Interviewer: The target is holo-[acyl-carrier-protein] synthase from Treponema: MILGLGIDIVEVSRLEKWLNDKKLLERFFNKEELEYVLSKRDGAAPSLAVRFAAKEAFGKALGTGLAGIELKDIAVANDKTGRPFLELFGTALQALKEKGGASIHLSLTHEKTTAAAVVIIEG

The starting minibinder is: SLTAEEKKQILEAVDRQDGGAVWFVRSEDGSLIASAFERMGRRRKNPELLQQLAAKMIELASKPPEEYQELMREILALALKLARQ

Co-folded model of the target and the binder:
């Protein structure tokens, strides 16, 4: 049963200056996410933006937004085949449990100027 | 799957054009909650694309999980098309 579905769209330019602010990056993204994003060179800003969109989409799928949730507790990771998925820690994992969520589906995409993500929480 | 009332609630949220992303969740009493697509600082709407997006989300809700990845990609394609408007 679907408990929630969230979509978020982010302008890449909104995140471009964040790449120059190490404290902001480390507050909102975990280390593995940042290593992946920075490895992309010219693709770093779209890659960062789509990860931010994924966190926002998760909050929308919860129905509460991200109140009380640390953003880095919602991490985009990649499996062995390169498929993205959400890893949840701390405050985000607790929020999923309180909603009765059992699994999460993630899809994300980006272009030069726009990034988008959709998250499904399944019970 | 979605009830007829739930589908109506989603479509009414899209028709209101109150901005932003269209999403749905179930509330604590089991009722469906939907909201229009979140605005990105603009008032401009494309009601046909919003309705296509809502229809695809309704379709996804009636499908087994094996179909979610393809339907989510279609939803994202519509969302990007809406963002370019």
């Amino acid at each position: 049963m679907i408990l929630g579905l969230g979509i978020d769209i982010v302008e890449v330019s909104r995140l471009e200056k964040w790449l120059n602010d190490k404290k902001l990056l480390e507050r909102f993204f975990n280390k593995e996410e940042l290593e992946y994003v920075l490895s992309k060179r010219d693709g770093a800003a779209p890659s960062l933006a789509v990860r931010f969109a994924a966190k926002e989409a998760f909050g929308k799928a919860l129905g509460t937004g991200l109140a009380g949730i640390e953003l880095k507790d919602i991490a985009v990771a990649n499996d062995k085949t390169g498929r993205p998925f959400l890893e949840l820690f701390g405050t985000a994992l607790q929020a999923l449990k309180e909603k009765g969520g059992a699994s999460i589906h993630l899809s994300l995409t980006h272009e030069k100027t726009t990034a988008a993500a959709v998250v499904i929480i399944e019970g | 799957s979605l009830t007829a009332e739930e589908k109506k609630q989603i479509l009414e949220a899209v028709d209101r054009q109150d901005g932003g992303a269209v999403w749905f969740v179930r509330s604590e009493d089991g009722s469906l909650i939907a909201s229009a697509f979140e605005r990105m600082g603009r008032r401009r709407k494309n009601p046909e694309l919003l309705q296509q997006l809502a229809a695809k989300m309704i379709e996804l809700a009636s499908k087994p999980p094996e179909e979610y990845q393809e339907l989510m990609r279609e939803i994202l394609a519509l969302a990007l098309k809406l963002a370019r408007q």

Designer: All structures and binding effects here are computed, and would need confirming by experiment.

Interviewer: Is the binder variant with Tyr68Lys and Arg73Glu a gain, a loss or neutral for binding?

Designer: A large predicted loss. Binder Tyr68 rests against target Ile2, His105 and Ile120, while Arg73 only grazes target Ser107. The variant has no reliably modelled binding position. Lysine probably suits that largely nonpolar patch poorly, though either substitution could be responsible.

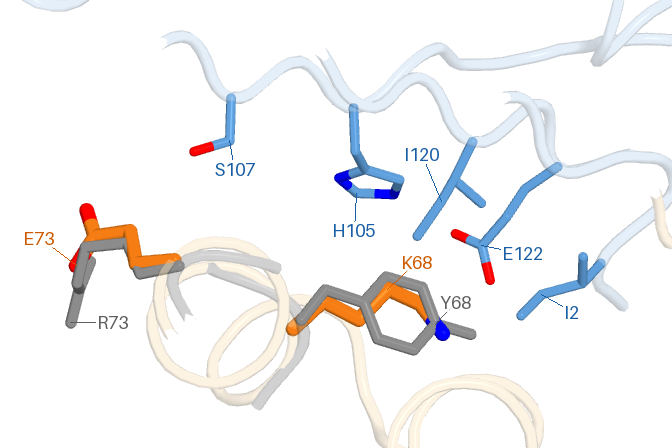
Tyr68Lys and Arg73Glu, with old side chains gray, new ones orange, and target Ile2, His105, Ser107, Ile120 and Glu122 blue. Dashes in these pictures mark polar contacts in a single prediction; the text counts only contacts that most of the models share.

Interviewer: What do Phe24Val, Leu60Lys and Arg84Ala do to affinity?

Designer: They sharply lower predicted affinity. Originally, Phe24 covers target Ile2 and Leu5, Leu60 meets target Leu5 and Ile120, and Arg84 forms a salt bridge with target Glu111. No convincing complex remains, plausibly because hydrophobic packing and charge pairing suffer together.

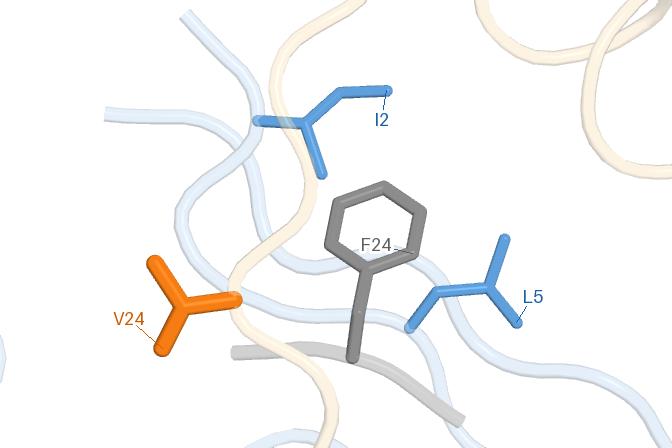
Phe24Val, overlaid on the earlier pose, beside target Ile2 and Leu5.

Interviewer: Are Leu60Val, Ile75Phe and Leu80Thr together enhancing, neutral or detrimental?

Designer: Strongly detrimental in the prediction, leaving the binder's placement uncertain. Leu60 shortens beside target Leu5 and Ile120, Ile75 grows against target Ile7, and Leu80 becomes smaller and more polar by target Thr109, Glu111 and Thr114. Any of these could spoil the fit.

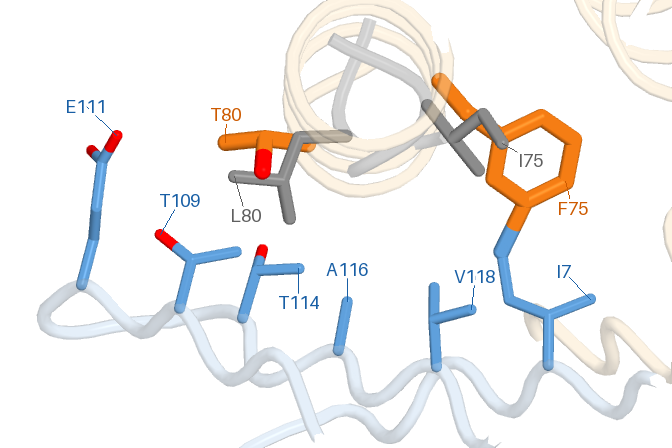
Leu80Thr and Ile75Phe with target Ile7, Thr109, Glu111 and Thr114.

Interviewer: How would you label the variant with Phe37Leu, Pro65Lys and Ile75Arg?

Designer: A large computed loss, with no dependable complex. Binder Phe37 lies against target Ile7 and Ile9, Ile75 shares that Ile7, and Pro65 skims target His105 and Glu122. Burying arginine's charge at position 75 is a plausible cause, but it isn't isolated.

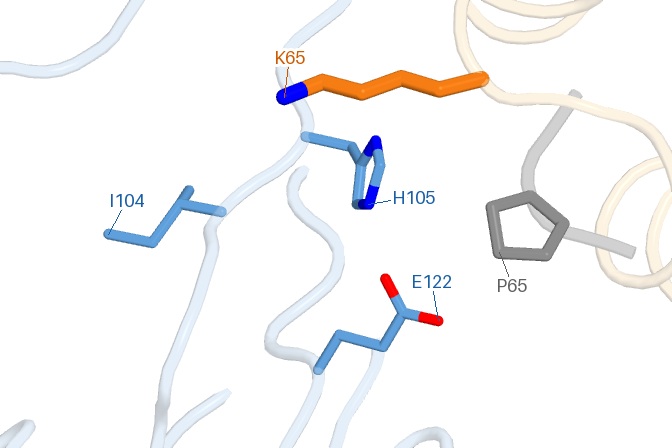
Pro65Lys, overlaid on the earlier pose, near target Ile104, His105 and Glu122.

Interviewer: What does Met57Tyr do to affinity?

Designer: Nothing meaningful; predicted affinity holds steady. Met57, in the binder's second helix, touches target Leu5 and Ile7, while tyrosine keeps only Leu5. Binder Ile75 also loses target Ile7, but Arg26 picks up packing against target Leu3, perhaps compensating. Methionine stays.

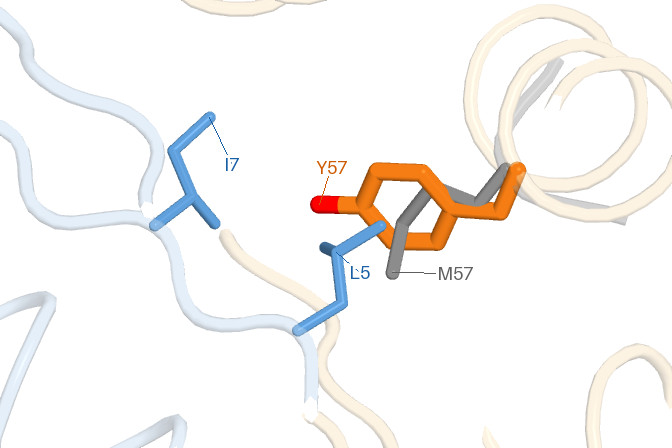
Met57Tyr beside target Leu5 and Ile7.

Interviewer: Classify the effect of Tyr68Phe, Arg73Met and Leu76Ala.

Designer: Strongly detrimental, as modelled, with no credible docking. Leu76, in the binder's third helix, spans target Ser107 to Thr109 and Ala116 to Val118. Alanine probably leaves a hollow over those strands, although losing Tyr68's hydroxyl or Arg73's charge from the binder may contribute.

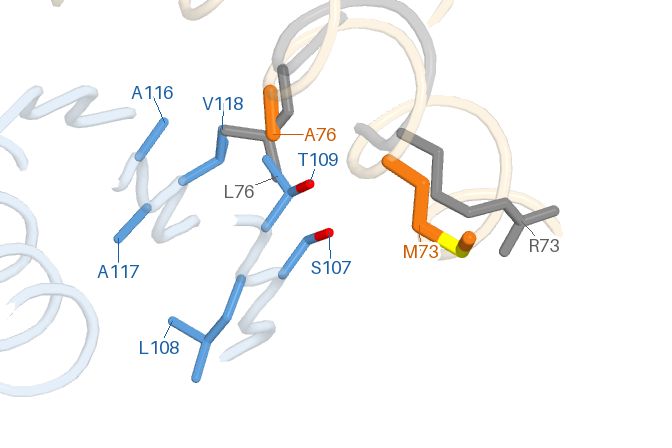
Leu76Ala and Arg73Met with target Ser107 to Thr109 and Ala116 to Val118.

Interviewer: Is Arg73Gln alone a gain, a loss or neutral?

Designer: Neutral, by prediction. Both side chains merely brush target Ser107, suggesting the positive charge is dispensable here. The working design is still the starting sequence.

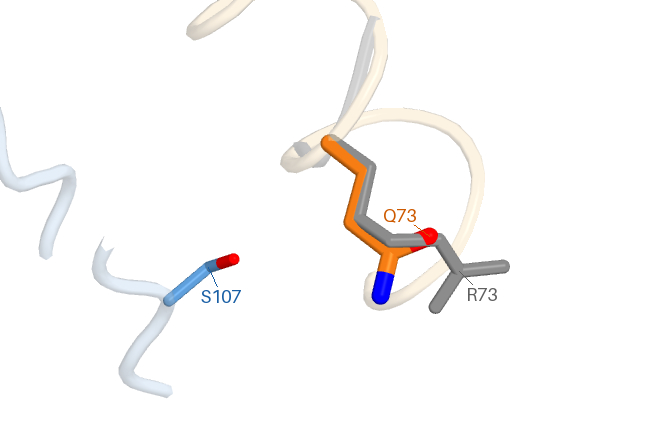
Arg73Gln beside target Ser107.

Interviewer: What happens to affinity with Met72Leu and Leu76Tyr?

Designer: It is predicted to fall steeply. Binder Met72 stretches across target His105, Leu106, Ser107, Val118 and Ile120, next to the patch under binder Leu76. The variant cannot be placed reliably; branched leucine, bulky tyrosine or both may fit this sheet badly.

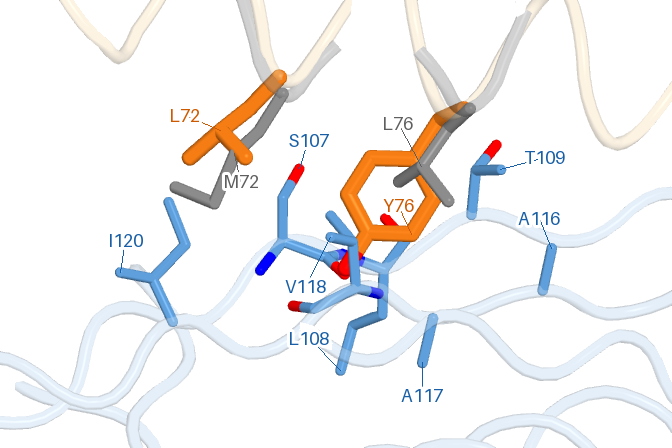
Leu76Tyr and Met72Leu, overlaid on the earlier pose, with target residues including Ser107, Val118 and Ile120.

Interviewer: Is Leu11Glu enhancing, neutral or detrimental?

Designer: Neutral in the prediction. Neither residue at this site in the binder's first helix makes lasting target contact. Binder Ile75 loses its packing against target Ile7 without evident cost, and the substitution isn't kept.

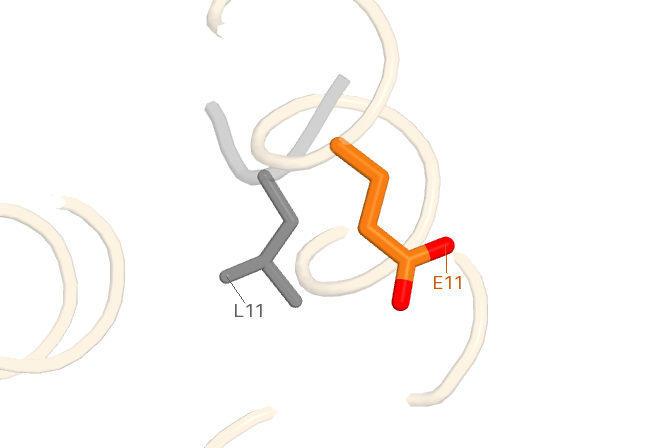
Leu11Glu, with the old binder overlaid on the new pose and no target residue close enough to draw.

Interviewer: Label the Met57Ile variant: gain, loss or neutral?

Designer: A predicted gain, and it becomes the working design. Isoleucine keeps target Leu5 but loosens from Ile7. Elsewhere, binder Arg26 gains a hydrogen bond to target Ile2's backbone, and Tyr68 reaches target Glu122. The benefit may therefore come indirectly, from a small shift in seating.

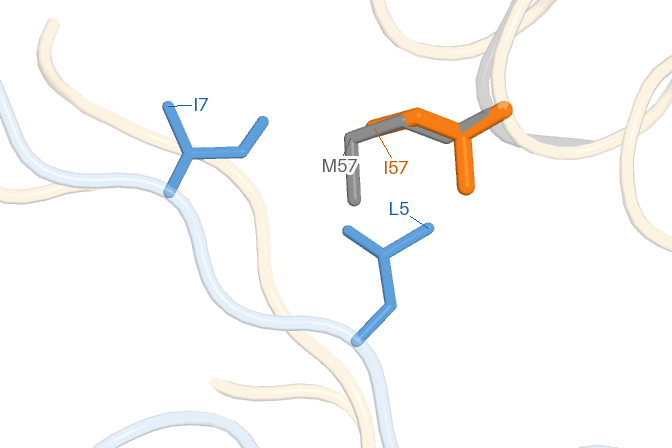
Met57Ile beside target Leu5 and Ile7.

Interviewer: What do Arg26Gln, Met72Ile and Ala79Val do to that design's affinity?

Designer: They lower it greatly in the prediction, leaving no trustworthy arrangement. Arg26, on the binder's first strand, lies against target Met1 and Leu3 and hydrogen-bonds with Ile2, Leu3 and Lys99. Glutamine may lack the reach, while branching at binder positions 72 and 79 could crowd the target's sheet and Ile9, respectively.

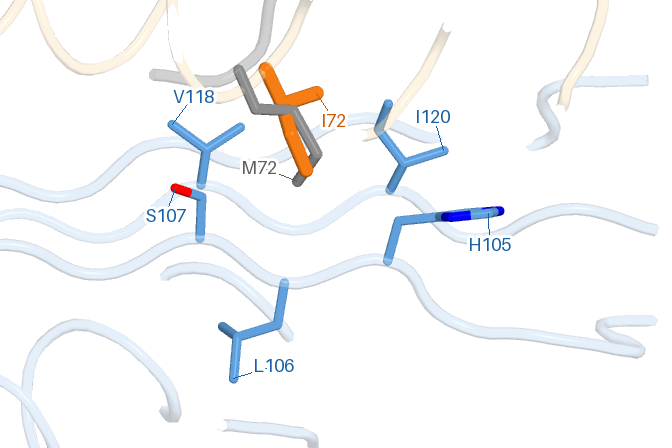
Met72Ile with target His105, Leu106, Ser107, Val118 and Ile120.

Interviewer: How do you classify Arg26Met with Leu76Tyr?

Designer: Strongly detrimental to computed binding, with no clear bound position. Methionine cannot donate arginine's hydrogen bond to target Ile2, and tyrosine may be too large against target Ala116 and its neighbours. Both Leu76Tyr variants fare badly, though neither tests it alone.

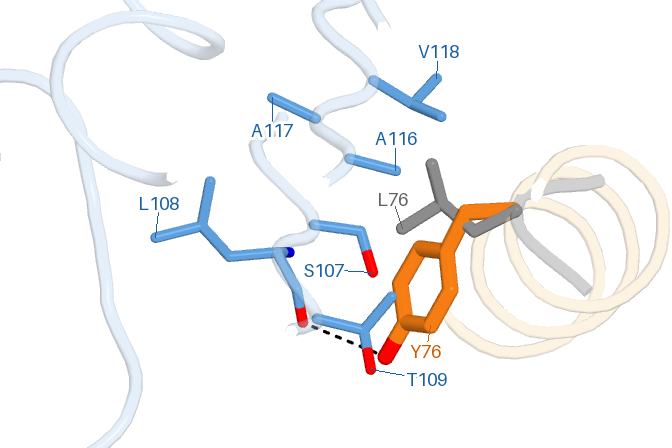
Leu76Tyr with target Ser107 to Thr109 and Ala116 to Val118.

Interviewer: Gain, loss or neutral for Arg39Gly with Arg73Gln?

Designer: Neutral, as predicted, so neither is adopted. Binder loop position 39 has no stable target contact either way, and position 73 still just grazes target Ser107. Arg26's hydrogen bond to target Ile2 disappears, suggesting that bond isn't essential.

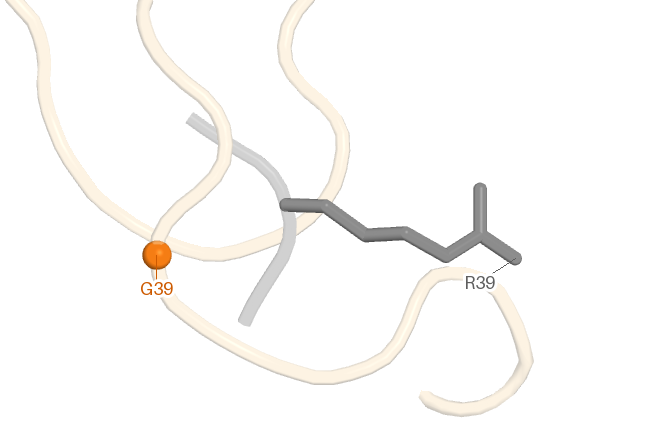
Arg39Gly, with the old binder overlaid on the new pose and no target residue within drawing range.

Interviewer: What do Gln17Phe and Lys81Glu do to affinity?

Designer: They greatly raise predicted affinity, and both join the working design. Binder loop residue Gln17 has no steady contact, whereas phenylalanine settles against target Ile9. Binder Gly20 and Val22 gain backbone hydrogen bonds with target Ile9 and Ile7, extending the strand pairing, and Ala21 meets target Lys60.

In exchange, binder Val25 leaves target Gly4, Ala79 leaves target Ile9, and Arg26 loses its bond to target Ile2. Position 81 makes no steady contact before or after, so phenylalanine seems the likelier contributor, but no variant separates them.

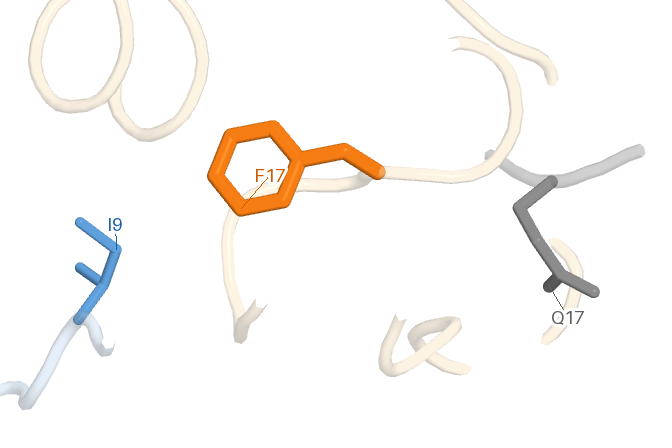
Gln17Phe beside target Ile9, with the old binder overlaid on the new pose.

Interviewer: Are Trp23Gln and Arg26Met enhancing, neutral or detrimental?

Designer: Strongly detrimental in the prediction. Glutamine retains tryptophan's contact with target Lys60 and even hydrogen-bonds to its backbone. Methionine keeps arginine's packing and backbone pairing with target Leu3, but loses Met1 and Lys99. Those losses, or the missing tryptophan ring, may outweigh the new bond.

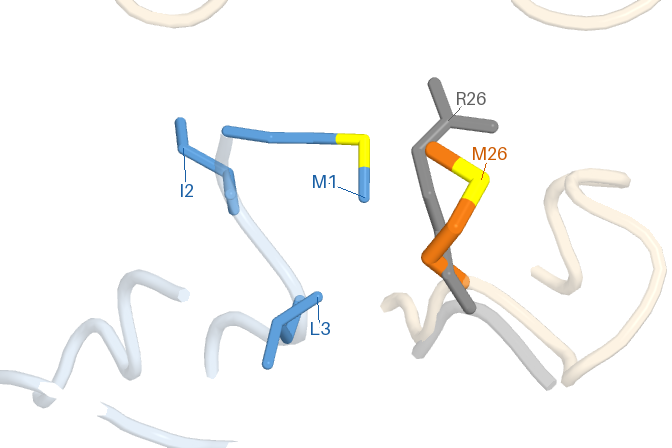
Arg26Met with target Met1, Ile2 and Leu3.

Interviewer: How would you label Asp15Ser, Ile57Met and Arg73Gln together?

Designer: A predicted gain, and all are carried forward. Binder Ile57 by now only skims target Leu5 and Ile7, while the restored methionine sits against Ile7. Position 15 still lacks steady contact, and position 73 still brushes target Ser107. Since isoleucine wins the earlier comparison, the preference at 57 may depend on its surroundings, but the contacts don't settle which substitution helps.

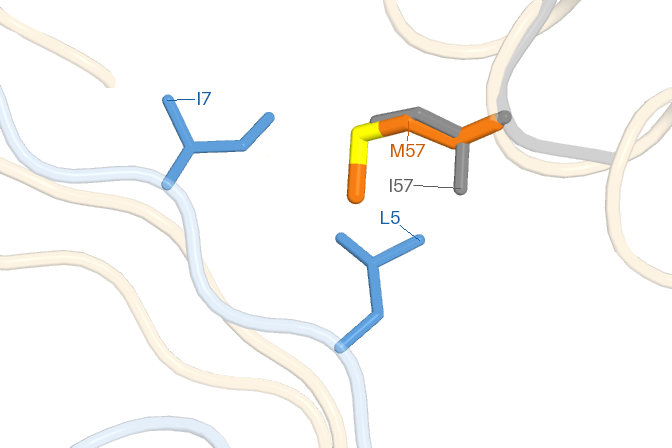
Ile57Met beside target Leu5 and Ile7.

Interviewer: What do Val25Ala, Tyr68His and Leu76Ile do to affinity?

Designer: They lower computed affinity, so they are dropped. Val25 nestles against target Ala61, Leu62 and Gly63, which alanine scarcely reaches. Histidine keeps target Ile2 and hydrogen-bonds to Glu122, but gives up His105 and Ile120. Ile76 retains leucine's partners, while binder Gln69 loses its bond to target Leu106's backbone. Added packing from binder Met57 and Leu60 around target Leu5 apparently cannot compensate.

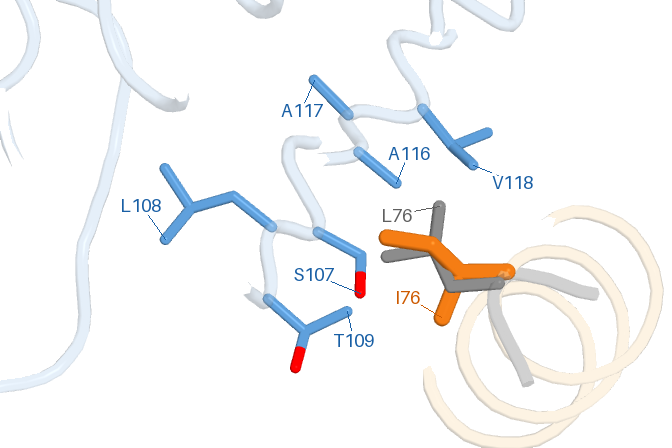
Leu76Ile with target Ser107 to Thr109 and Ala116 to Val118.

Interviewer: Which design comes out best overall?

Designer: The one carrying Asp15Ser, Gln17Phe, Arg73Gln and Lys81Glu. It is predicted to bind far better than the start, with a confidently modelled interface.

Its sequence is: SLTAEEKKQILEAVSRFDGGAVWFVRSEDGSLIASAFERMGRRRKNPELLQQLAAKMIELASKPPEEYQELMQEILALALELARQ

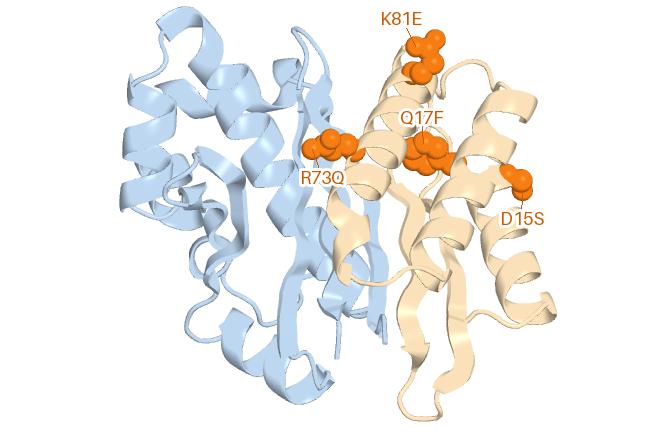
The final complex, with the target pale blue, the binder pale orange and side chains that differ from the start as orange spheres.

Interviewer: What does this target want from a binder?

Designer: The predictions favor backbone pairing along target Leu3, Leu5, Ile7 and Ile9, supplied by binder Arg26, Phe24, Val22 and Gly20. Around it, the best design places aromatic Phe17 against target Ile9, Phe24 over target Ile2 and Leu5, and Trp23 along target Lys60, and keeps nonpolar Val25 and long Arg26.

They also favor closely fitted hydrophobic side chains over the target's sheet: binder Tyr68, Met72, Ile75, Leu76 and Leu80, supported by Leu60 and the more tolerant position 57. Binder Arg43 and Arg84 add salt bridges to target Glu11 and Glu111, while binder positions 11, 39 and 73 accept the substitutions in the neutral variants.

The predictions argue against putting charge into the hydrophobic face, or shrinking, enlarging or rebranching its central side chains, especially at binder positions 72 and 76. Those warnings come from combined substitutions, so they apply more firmly to the face as a whole than to any single residue.